Interviewer: The target is a glutaredoxin domain-containing protein from Frigidibacter: MSHNHIELFTTPTCPDCVILKRWLEAQGLVYIERDLRNPGIAEEARRRTGLRIAPITIIDGKALWGPAADQIARLRPLIGVAHAD

The starting antibody Fv is: VH: EVQLVESGGGLVQPGGSLRLSCAASGFTFSDYTIHWVRQAPGKGLEWVSAILNIDDHTYYADSVKGRFTISRDNSKNTLYLQMNSLRAEDTAVYYCARDIVYDEDSDTYSDVWGQGTLVTVSS VL: DIQMTQSPSSLSASVGDRVTITCQASQDIIFILNWYQQKPGKAPKLLIYDATNLHTGVPSRFSGSGSGTDFTFTISSLQPEDIATYYCQQDYDAKLTFGQGTKVEIK

Folding the sequences together gives this model.
Amino acid sequence: MSHNHIELFTTPTCPDCVILKRWLEAQGLVYIERDLRNPGIAEEARRRTGLRIAPITIIDGKALWGPAADQIARLRPLIGVAHAD
Amino acid sequence: EVQLVESGGGLVQPGGSLRLSCAASGFTFSDYTIHWVRQAPGKGLEWVSAILNIDDHTYYADSVKGRFTISRDNSKNTLYLQMNSLRAEDTAVYYCARDIVYDEDSDTYSDVWGQGTLVTVSS
Amino acid sequence: DIQMTQSPSSLSASVGDRVTITCQASQDIIFILNWYQQKPGKAPKLLIYDATNLHTGVPSRFSGSGSGTDFTFTISSLQPEDIATYYCQQDYDAKLTFGQGTKVEIK
């Protein structure tokens, strides 16, 4: 199985970010955390997704946003299916 | 040279419909999130709607949700606001405004607003 | 939705006075708060973006500070041309929101 490329845009005060990180780690998934308190990171998030509000997940180029529960529901079918064509 | 120009305002009766346009020039419209912001006479600024630069995802203020529709035609560099079921409290000057982003062409953070178009909802 | 509470709603000060306007967000917006100036009959003009950054061409007597939920806008020495209404605006959420505005007058 190939692994997914996952980026997670977060803030330190974001409860949904904590939930999302814990779930990803429980799935054995590796992710890169991006701190939105850095203005350059926040601007990158806006350019790539139109959003700067945590949490934002990018999995294999697909952006997910909103509450952690909604994102987890959308992540389940995407895990382990991202393969190079 | 970067410019936004609103049009389509006018007098309309309650319950009526109106479509506003915002024509962009001097930049590639599809690269930016664009907003509608309104201001009732003698009142403050109120955000109305946005269309994102990604997937044209749309957002609405609760006061207009279900009645207003934002859209854009990137081939014409034009933003639209379709306003249905208009109410007296929708009376305002309507501005279109581009997101504040670093603009490589001008080497500055852009602040781009139109001049506004007046919508009056009255019997 | 993120609500912005701006204070005061109006003020009157003398030329040369220090003017302070505050803005409180209903939730943490990190640094993503802008300050606008609006004169009658004109579109709003950006003064400060992302809490502290002076927009190009804006006089240095204008400044901003704060992060999280509490933000301050300052005019260090009020000038006659600063008569206007000032707005804070959060840009953290795609659903933007403005403070109710502060009308600044010269007495």

With each chain numbered sequentially, how does it sit?

Designer: Heavy-chain CDR-H2 rests against the target's Arg48, Thr49, Leu51 and Trp65, while CDR-H3 meets Arg46. Light-chain CDR-L1 covers target Thr11, Leu36, Arg37 and Pro39. Light-chain Asp91 forms salt bridges with target Arg46 and Arg52, and light-chain Asp50 also pairs with Arg52. All structures and outcomes here come from scoring predicted interfaces, not from measurement.

Interviewer: What happens with light-chain Ile32Met and Lys95Pro?

Designer: Computed binding goes up, making this design the baseline. In CDR-L1, Met32 lies against target Arg52 as isoleucine does, while position 95 in CDR-L3 has no lasting target contact either way. Elsewhere, heavy-chain Thr33 gains a hydrogen bond to the target's Gly50 backbone and CDR-H2 leans further onto Trp65, though some other contacts go. Neither substitution can be credited alone.

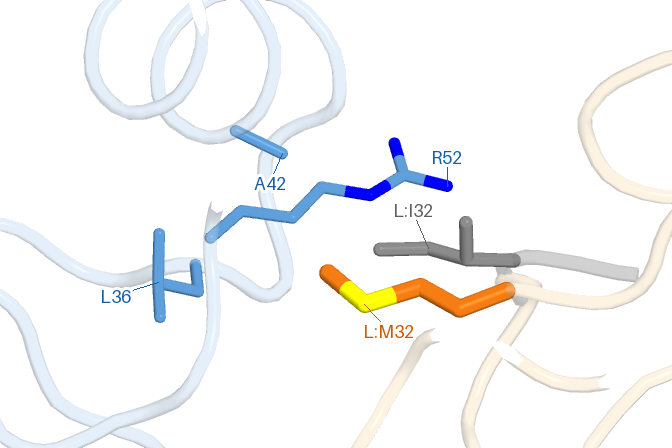
Light-chain Ile32Met near target Leu36, Ala42 and Arg52, with the old side chain gray, the new orange and the target blue. Each close-up shows one of several predicted models, with close polar atoms joined by dashes; the text follows the consensus of the predictions, so the two can differ.

Interviewer: How about heavy-chain Tyr59Phe with light-chain Tyr92Ser?

Designer: That ranks much worse. In the baseline, heavy-chain Tyr59 touches target Leu51, and light-chain Tyr92 in CDR-L3 now rests on and hydrogen-bonds to target Thr11. One loses its hydroxyl, the other its ring, and the model cannot place the antibody reliably.

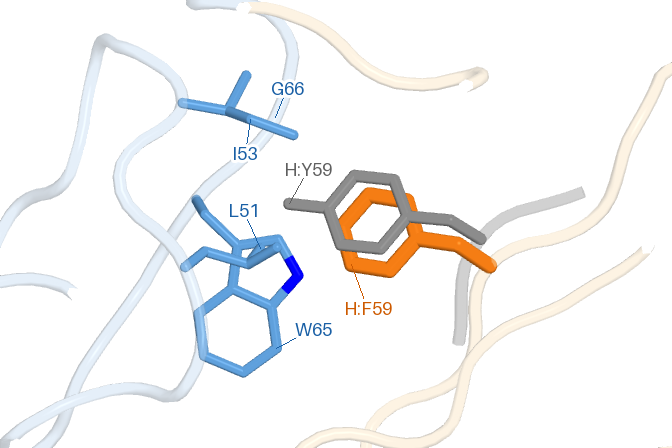
Heavy-chain Tyr59Phe near target Leu51, Ile53 and Trp65.

Interviewer: And heavy-chain His57Tyr with Tyr102Leu?

Designer: Predicted affinity increases, and both carry forward. Tyr57 in CDR-H2 keeps histidine's contact with target Trp65, where a larger aromatic ring may fit better. Position 102 in CDR-H3 only grazes target Glu43 before and after. Heavy-chain Asp55 also gains a salt bridge to target Lys62, and heavy-chain Thr33 reaches Leu51.

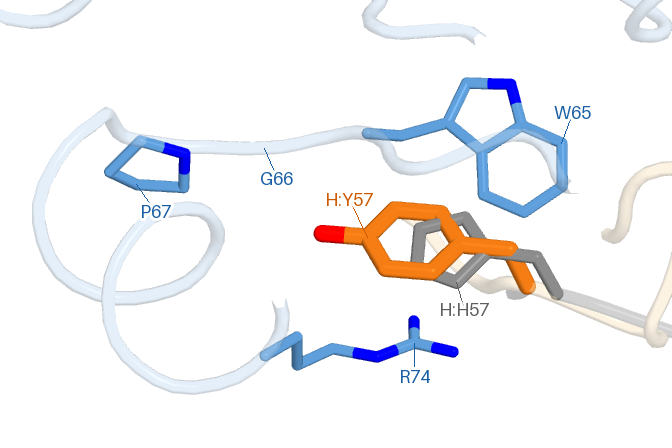
Heavy-chain His57Tyr beside target Trp65, Gly66 and Pro67.

Interviewer: What about heavy-chain Thr33Val and Asp99Ile, plus light-chain Tyr92Trp?

Designer: They are expected to hurt badly, and no dependable pose emerges. Valine lacks the hydroxyl with which Thr33, in CDR-H1, can bond to the target's Gly50 backbone. Isoleucine puts a hydrocarbon where Asp99 now only skims target Arg46, Gly50 and Leu51. Tryptophan replaces a tyrosine hydrogen-bonded to target Thr11 and Thr13. Any of these could be responsible.

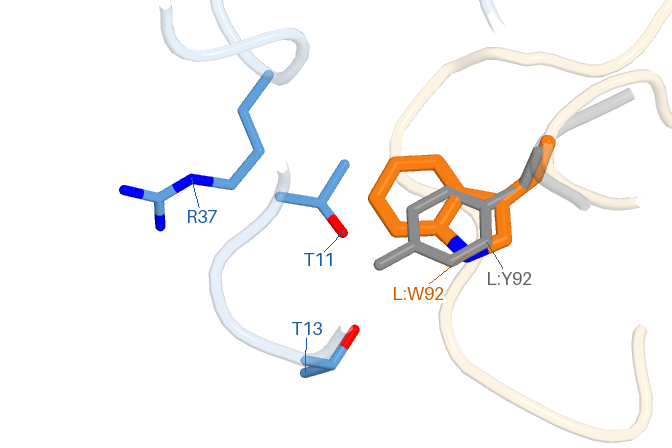
Light-chain Tyr92Trp near target Thr11, Thr13 and Arg37.

Interviewer: How do light-chain Ile30Pro and Phe31Gln fare?

Designer: The design is inferior by the score. Pro30 still meets target Arg37, but where Phe31 spans target Arg37, Asn38, Pro39 and Ala42, glutamine keeps only Pro39. Losing that broad aromatic cover may outweigh new salt bridges elsewhere, though proline could also strain CDR-L1.

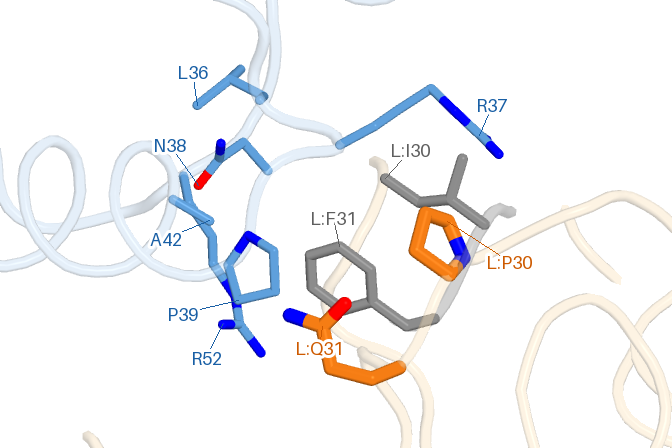
Light-chain Ile30Pro and Phe31Gln near target Arg37, Asn38, Pro39 and Ala42.

Interviewer: What comes of heavy-chain Asp99Asn with light-chain Ile30Leu and Tyr92Ile?

Designer: This design ranks better and becomes the baseline. Asn99 hydrogen-bonds to the target's Gly50 backbone, plausibly because its amide can donate a bond that aspartate cannot. Leu30 keeps target Arg37 and adds Thr11. Ile92 gives up tyrosine's hydrogen bonds and merely brushes target Arg52, Ile53 and Ala54, so those bonds appear dispensable here. Heavy-chain Leu102 and Tyr109 also engage target Glu43, and heavy-chain Tyr59 reaches Ile53.

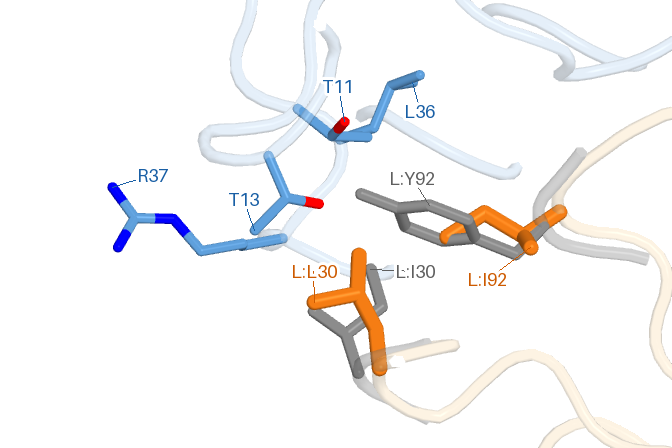
Light-chain Tyr92Ile and Ile30Leu near target Thr11, Thr13 and Arg37.

Interviewer: Take heavy-chain Thr33Ile and Asn53Tyr with light-chain Phe31Ile.

Designer: Computed binding goes down steeply, and the placement becomes uncertain. Like valine, isoleucine cannot reproduce Thr33's side-chain hydrogen bonding at target Gly50. Tyrosine adds bulk in CDR-H2 where Asn53 hardly meets target Thr49 and Gly50, and Ile31 removes the ring over target Arg37, Pro39 and Ala42. Their effects cannot be separated.

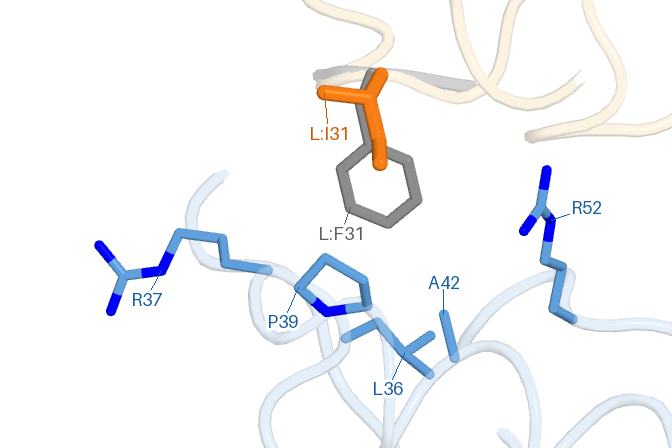
Light-chain Phe31Ile, overlaid on the baseline pose, near target Arg37, Pro39 and Ala42.

Interviewer: And heavy-chain Ile54Met, Tyr57Asp and Leu102Asp?

Designer: Predicted affinity decreases sharply. Ile54 sits against target Thr49 and Trp65, whereas methionine meets Ala63 instead. Asp57 retains little of tyrosine's contact with Trp65. Asp102 keeps the backbone hydrogen bond to target Glu43 but brings like charges together. Poorer cover of the tryptophan and charge repulsion probably both contribute.

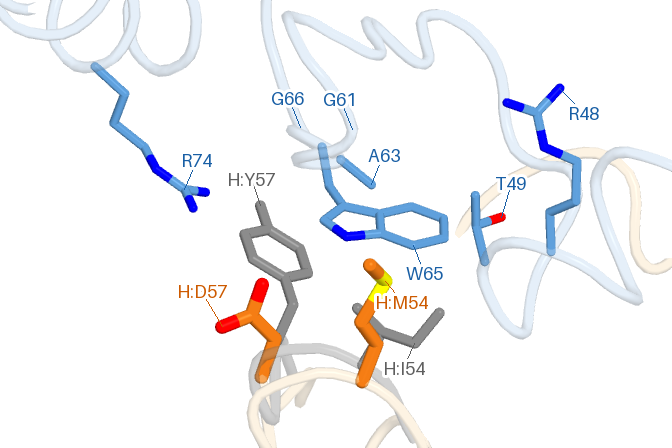
Heavy-chain Ile54Met and Tyr57Asp near target Thr49, Ala63, Trp65 and Arg74.

Interviewer: What do light-chain Met32Trp and Asp93Trp do?

Designer: They rank far below the baseline, with no trustworthy pose. Met32 by now nestles against target Leu36 and Arg52, and Asp93 in CDR-L3 just skirts target Ile53. Rigid, bulky rings may not fit one or both places.

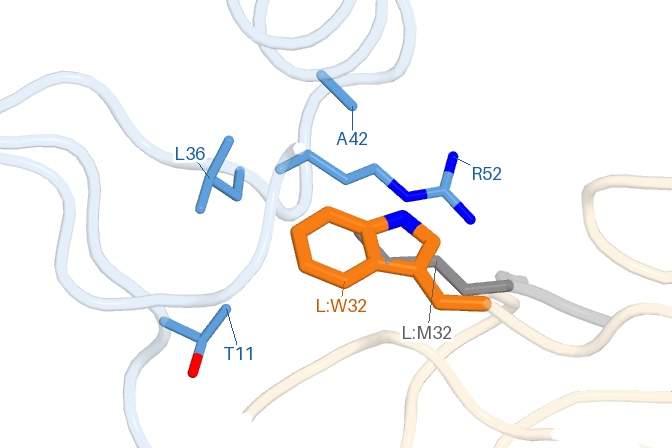
Light-chain Met32Trp near target Leu36, Ala42 and Arg52.

Interviewer: How about heavy-chain Asn99Ser with light-chain Ile92Asp?

Designer: The pair is expected to hurt considerably. Ser99 touches target Gly50 but loses asparagine's hydrogen bond, perhaps for lack of reach. Heavy-chain Thr33 shifts its bond from Gly50 to the target's Thr49 backbone, and heavy-chain Ile100 loses its backbone bond to target Arg46. Asp92 is as peripheral as isoleucine, so its contacts explain little.

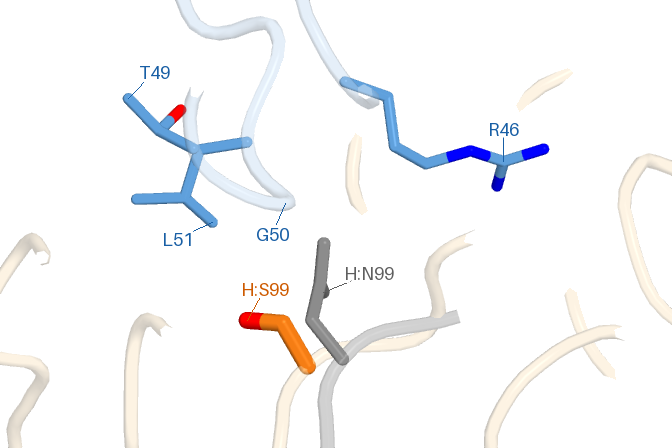
Heavy-chain Asn99Ser near target Arg46, Thr49 and Gly50.

Interviewer: And heavy-chain Asp55Asn with light-chain Asp93Arg?

Designer: Computed binding goes down. In CDR-H2, Asp55 touches target Trp65 and pairs with Arg74; neutral asparagine keeps the touch but loses the salt bridge. Arg93 trades a faint contact with target Ile53 for a hydrogen bond to the Thr13 backbone, apparently too little to compensate.

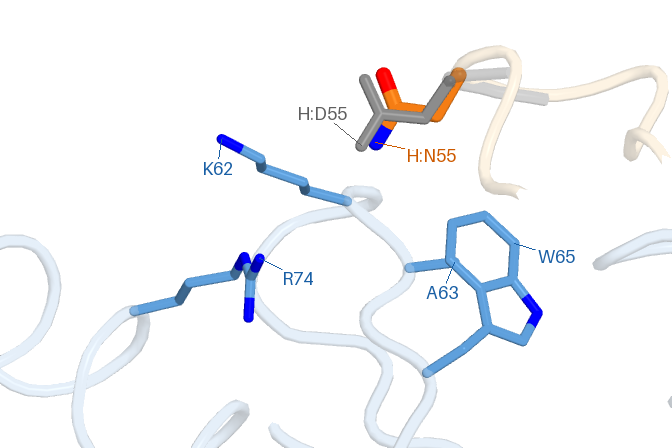
Heavy-chain Asp55Asn near target Lys62, Trp65 and Arg74.

Interviewer: What of heavy-chain Tyr59Phe and Val101Thr with light-chain Phe31Leu?

Designer: That design is greatly inferior by the score. Phe59 keeps target Leu51 but lets go of Ile53, and Leu31 has no persistent contact in place of phenylalanine's hold on target Arg37, Pro39 and Ala42. Thr101 in CDR-H3 does hydrogen-bond to target Glu43, which valine only grazes, but the lost packing seems to matter more.

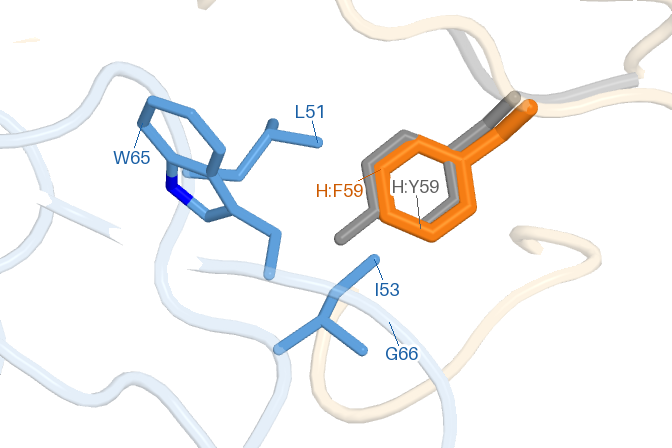
Heavy-chain Tyr59Phe beside target Leu51, Ile53 and Trp65.

Interviewer: How do light-chain Asp28Ser and Phe31Lys compare?

Designer: Predicted affinity decreases. Ser28 in CDR-L1 loses aspartate's marginal contact with target Thr13, and Lys31 leaves the patch that phenylalanine covers. Its positive charge may be unwelcome near target Arg37. Light-chain Asp50 also ends up near the like-charged target Glu43.

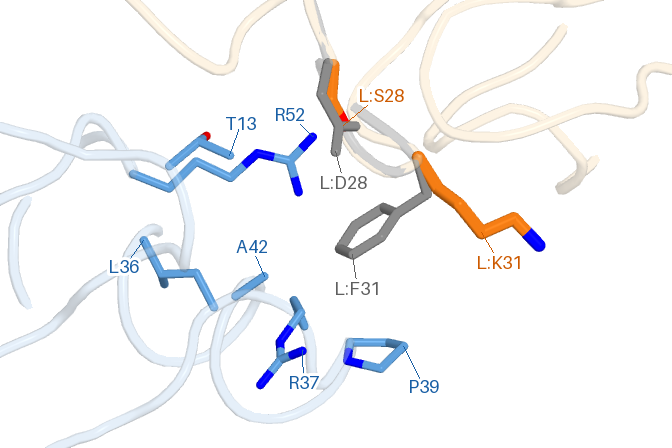
Light-chain Asp28Ser and Phe31Lys near target Thr13, Arg37 and Pro39.

Interviewer: What about heavy-chain Asp55Leu with light-chain Asp91Gln?

Designer: It ranks much worse, and the model settles on no convincing arrangement. Both substitutions remove a negative charge: Asp55 pairs with target Arg74, and Asp91, in CDR-L3, with Arg46 and Arg52. Neutral side chains cannot form those salt bridges, which is a likely cause.

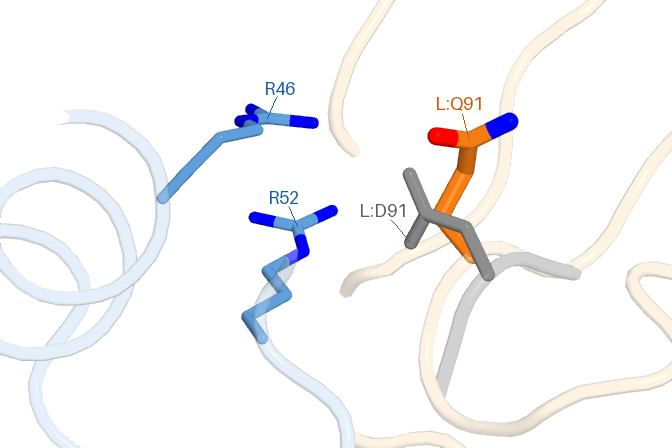
Light-chain Asp91Gln, overlaid on the baseline pose, beside target Arg46 and Arg52.

Interviewer: And heavy-chain Tyr59Thr and Ile100Leu with light-chain Asp91Tyr?

Designer: Computed binding goes down a long way, again without a reliable pose. Threonine removes the ring lying against target Leu51 and Ile53, and Tyr91 puts uncharged bulk beside target Arg46 and Arg52. Ile100 in CDR-H3 bonds to Arg46 through its backbone, which leucine could in principle preserve, so the other substitutions look likelier causes.

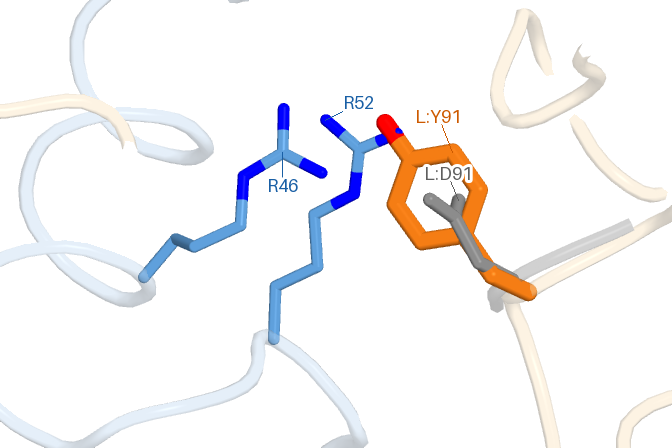
Light-chain Asp91Tyr, overlaid on the baseline pose, beside target Arg46 and Arg52.

Interviewer: Which design comes out best overall?

Designer: The one with heavy-chain His57Tyr, Asp99Asn and Tyr102Leu, and light-chain Ile30Leu, Ile32Met, Tyr92Ile and Lys95Pro. It ranks far better than the start, and its interface is predicted with confidence.

Its sequence is: VH: EVQLVESGGGLVQPGGSLRLSCAASGFTFSDYTIHWVRQAPGKGLEWVSAILNIDDYTYYADSVKGRFTISRDNSKNTLYLQMNSLRAEDTAVYYCARNIVLDEDSDTYSDVWGQGTLVTVSS VL: DIQMTQSPSSLSASVGDRVTITCQASQDILFMLNWYQQKPGKAPKLLIYDATNLHTGVPSRFSGSGSGTDFTFTISSLQPEDIATYYCQQDIDAPLTFGQGTKVEIK

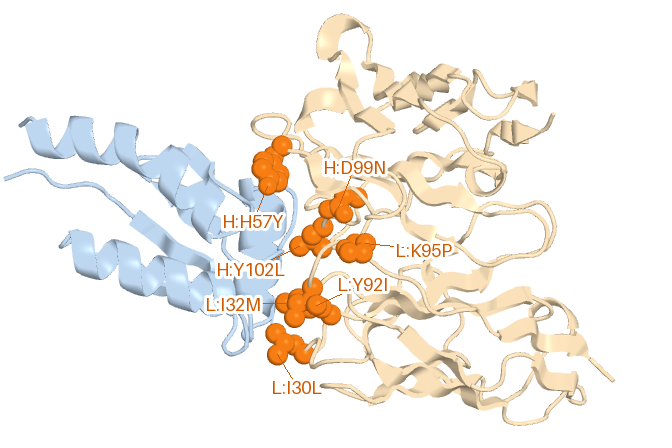
The whole final complex, with the target pale blue, the antibody pale orange and side chains that differ from the start as orange spheres.

Interviewer: So what does this target want from a binder?

Designer: The substitutions come in groups, so preferences at single positions are inferences. The predictions favor acids facing the target's arginines: light-chain Asp91 at Arg46 and Arg52, light-chain Asp50 at Arg52, and heavy-chain Asp55 at Arg74. They favor heavy-chain Thr33 and Asn99 as hydrogen-bond partners for the target's Gly50 backbone.

Around these, they favor nonpolar and aromatic cover: heavy-chain Leu52, Ile54 and Tyr57 on target Trp65, and heavy-chain Tyr59 on Leu51 and Ile53. On the light chain, Leu30 and Met32 flank Phe31, whose ring covers target Arg37, Pro39 and Ala42.

They disfavor designs that neutralize heavy-chain Asp55 or light-chain Asp91, make heavy-chain position 33 nonpolar, replace light-chain Phe31 or heavy-chain Tyr59, put an acid beside target Glu43, or bring tryptophan into light-chain positions 32, 92 and 93.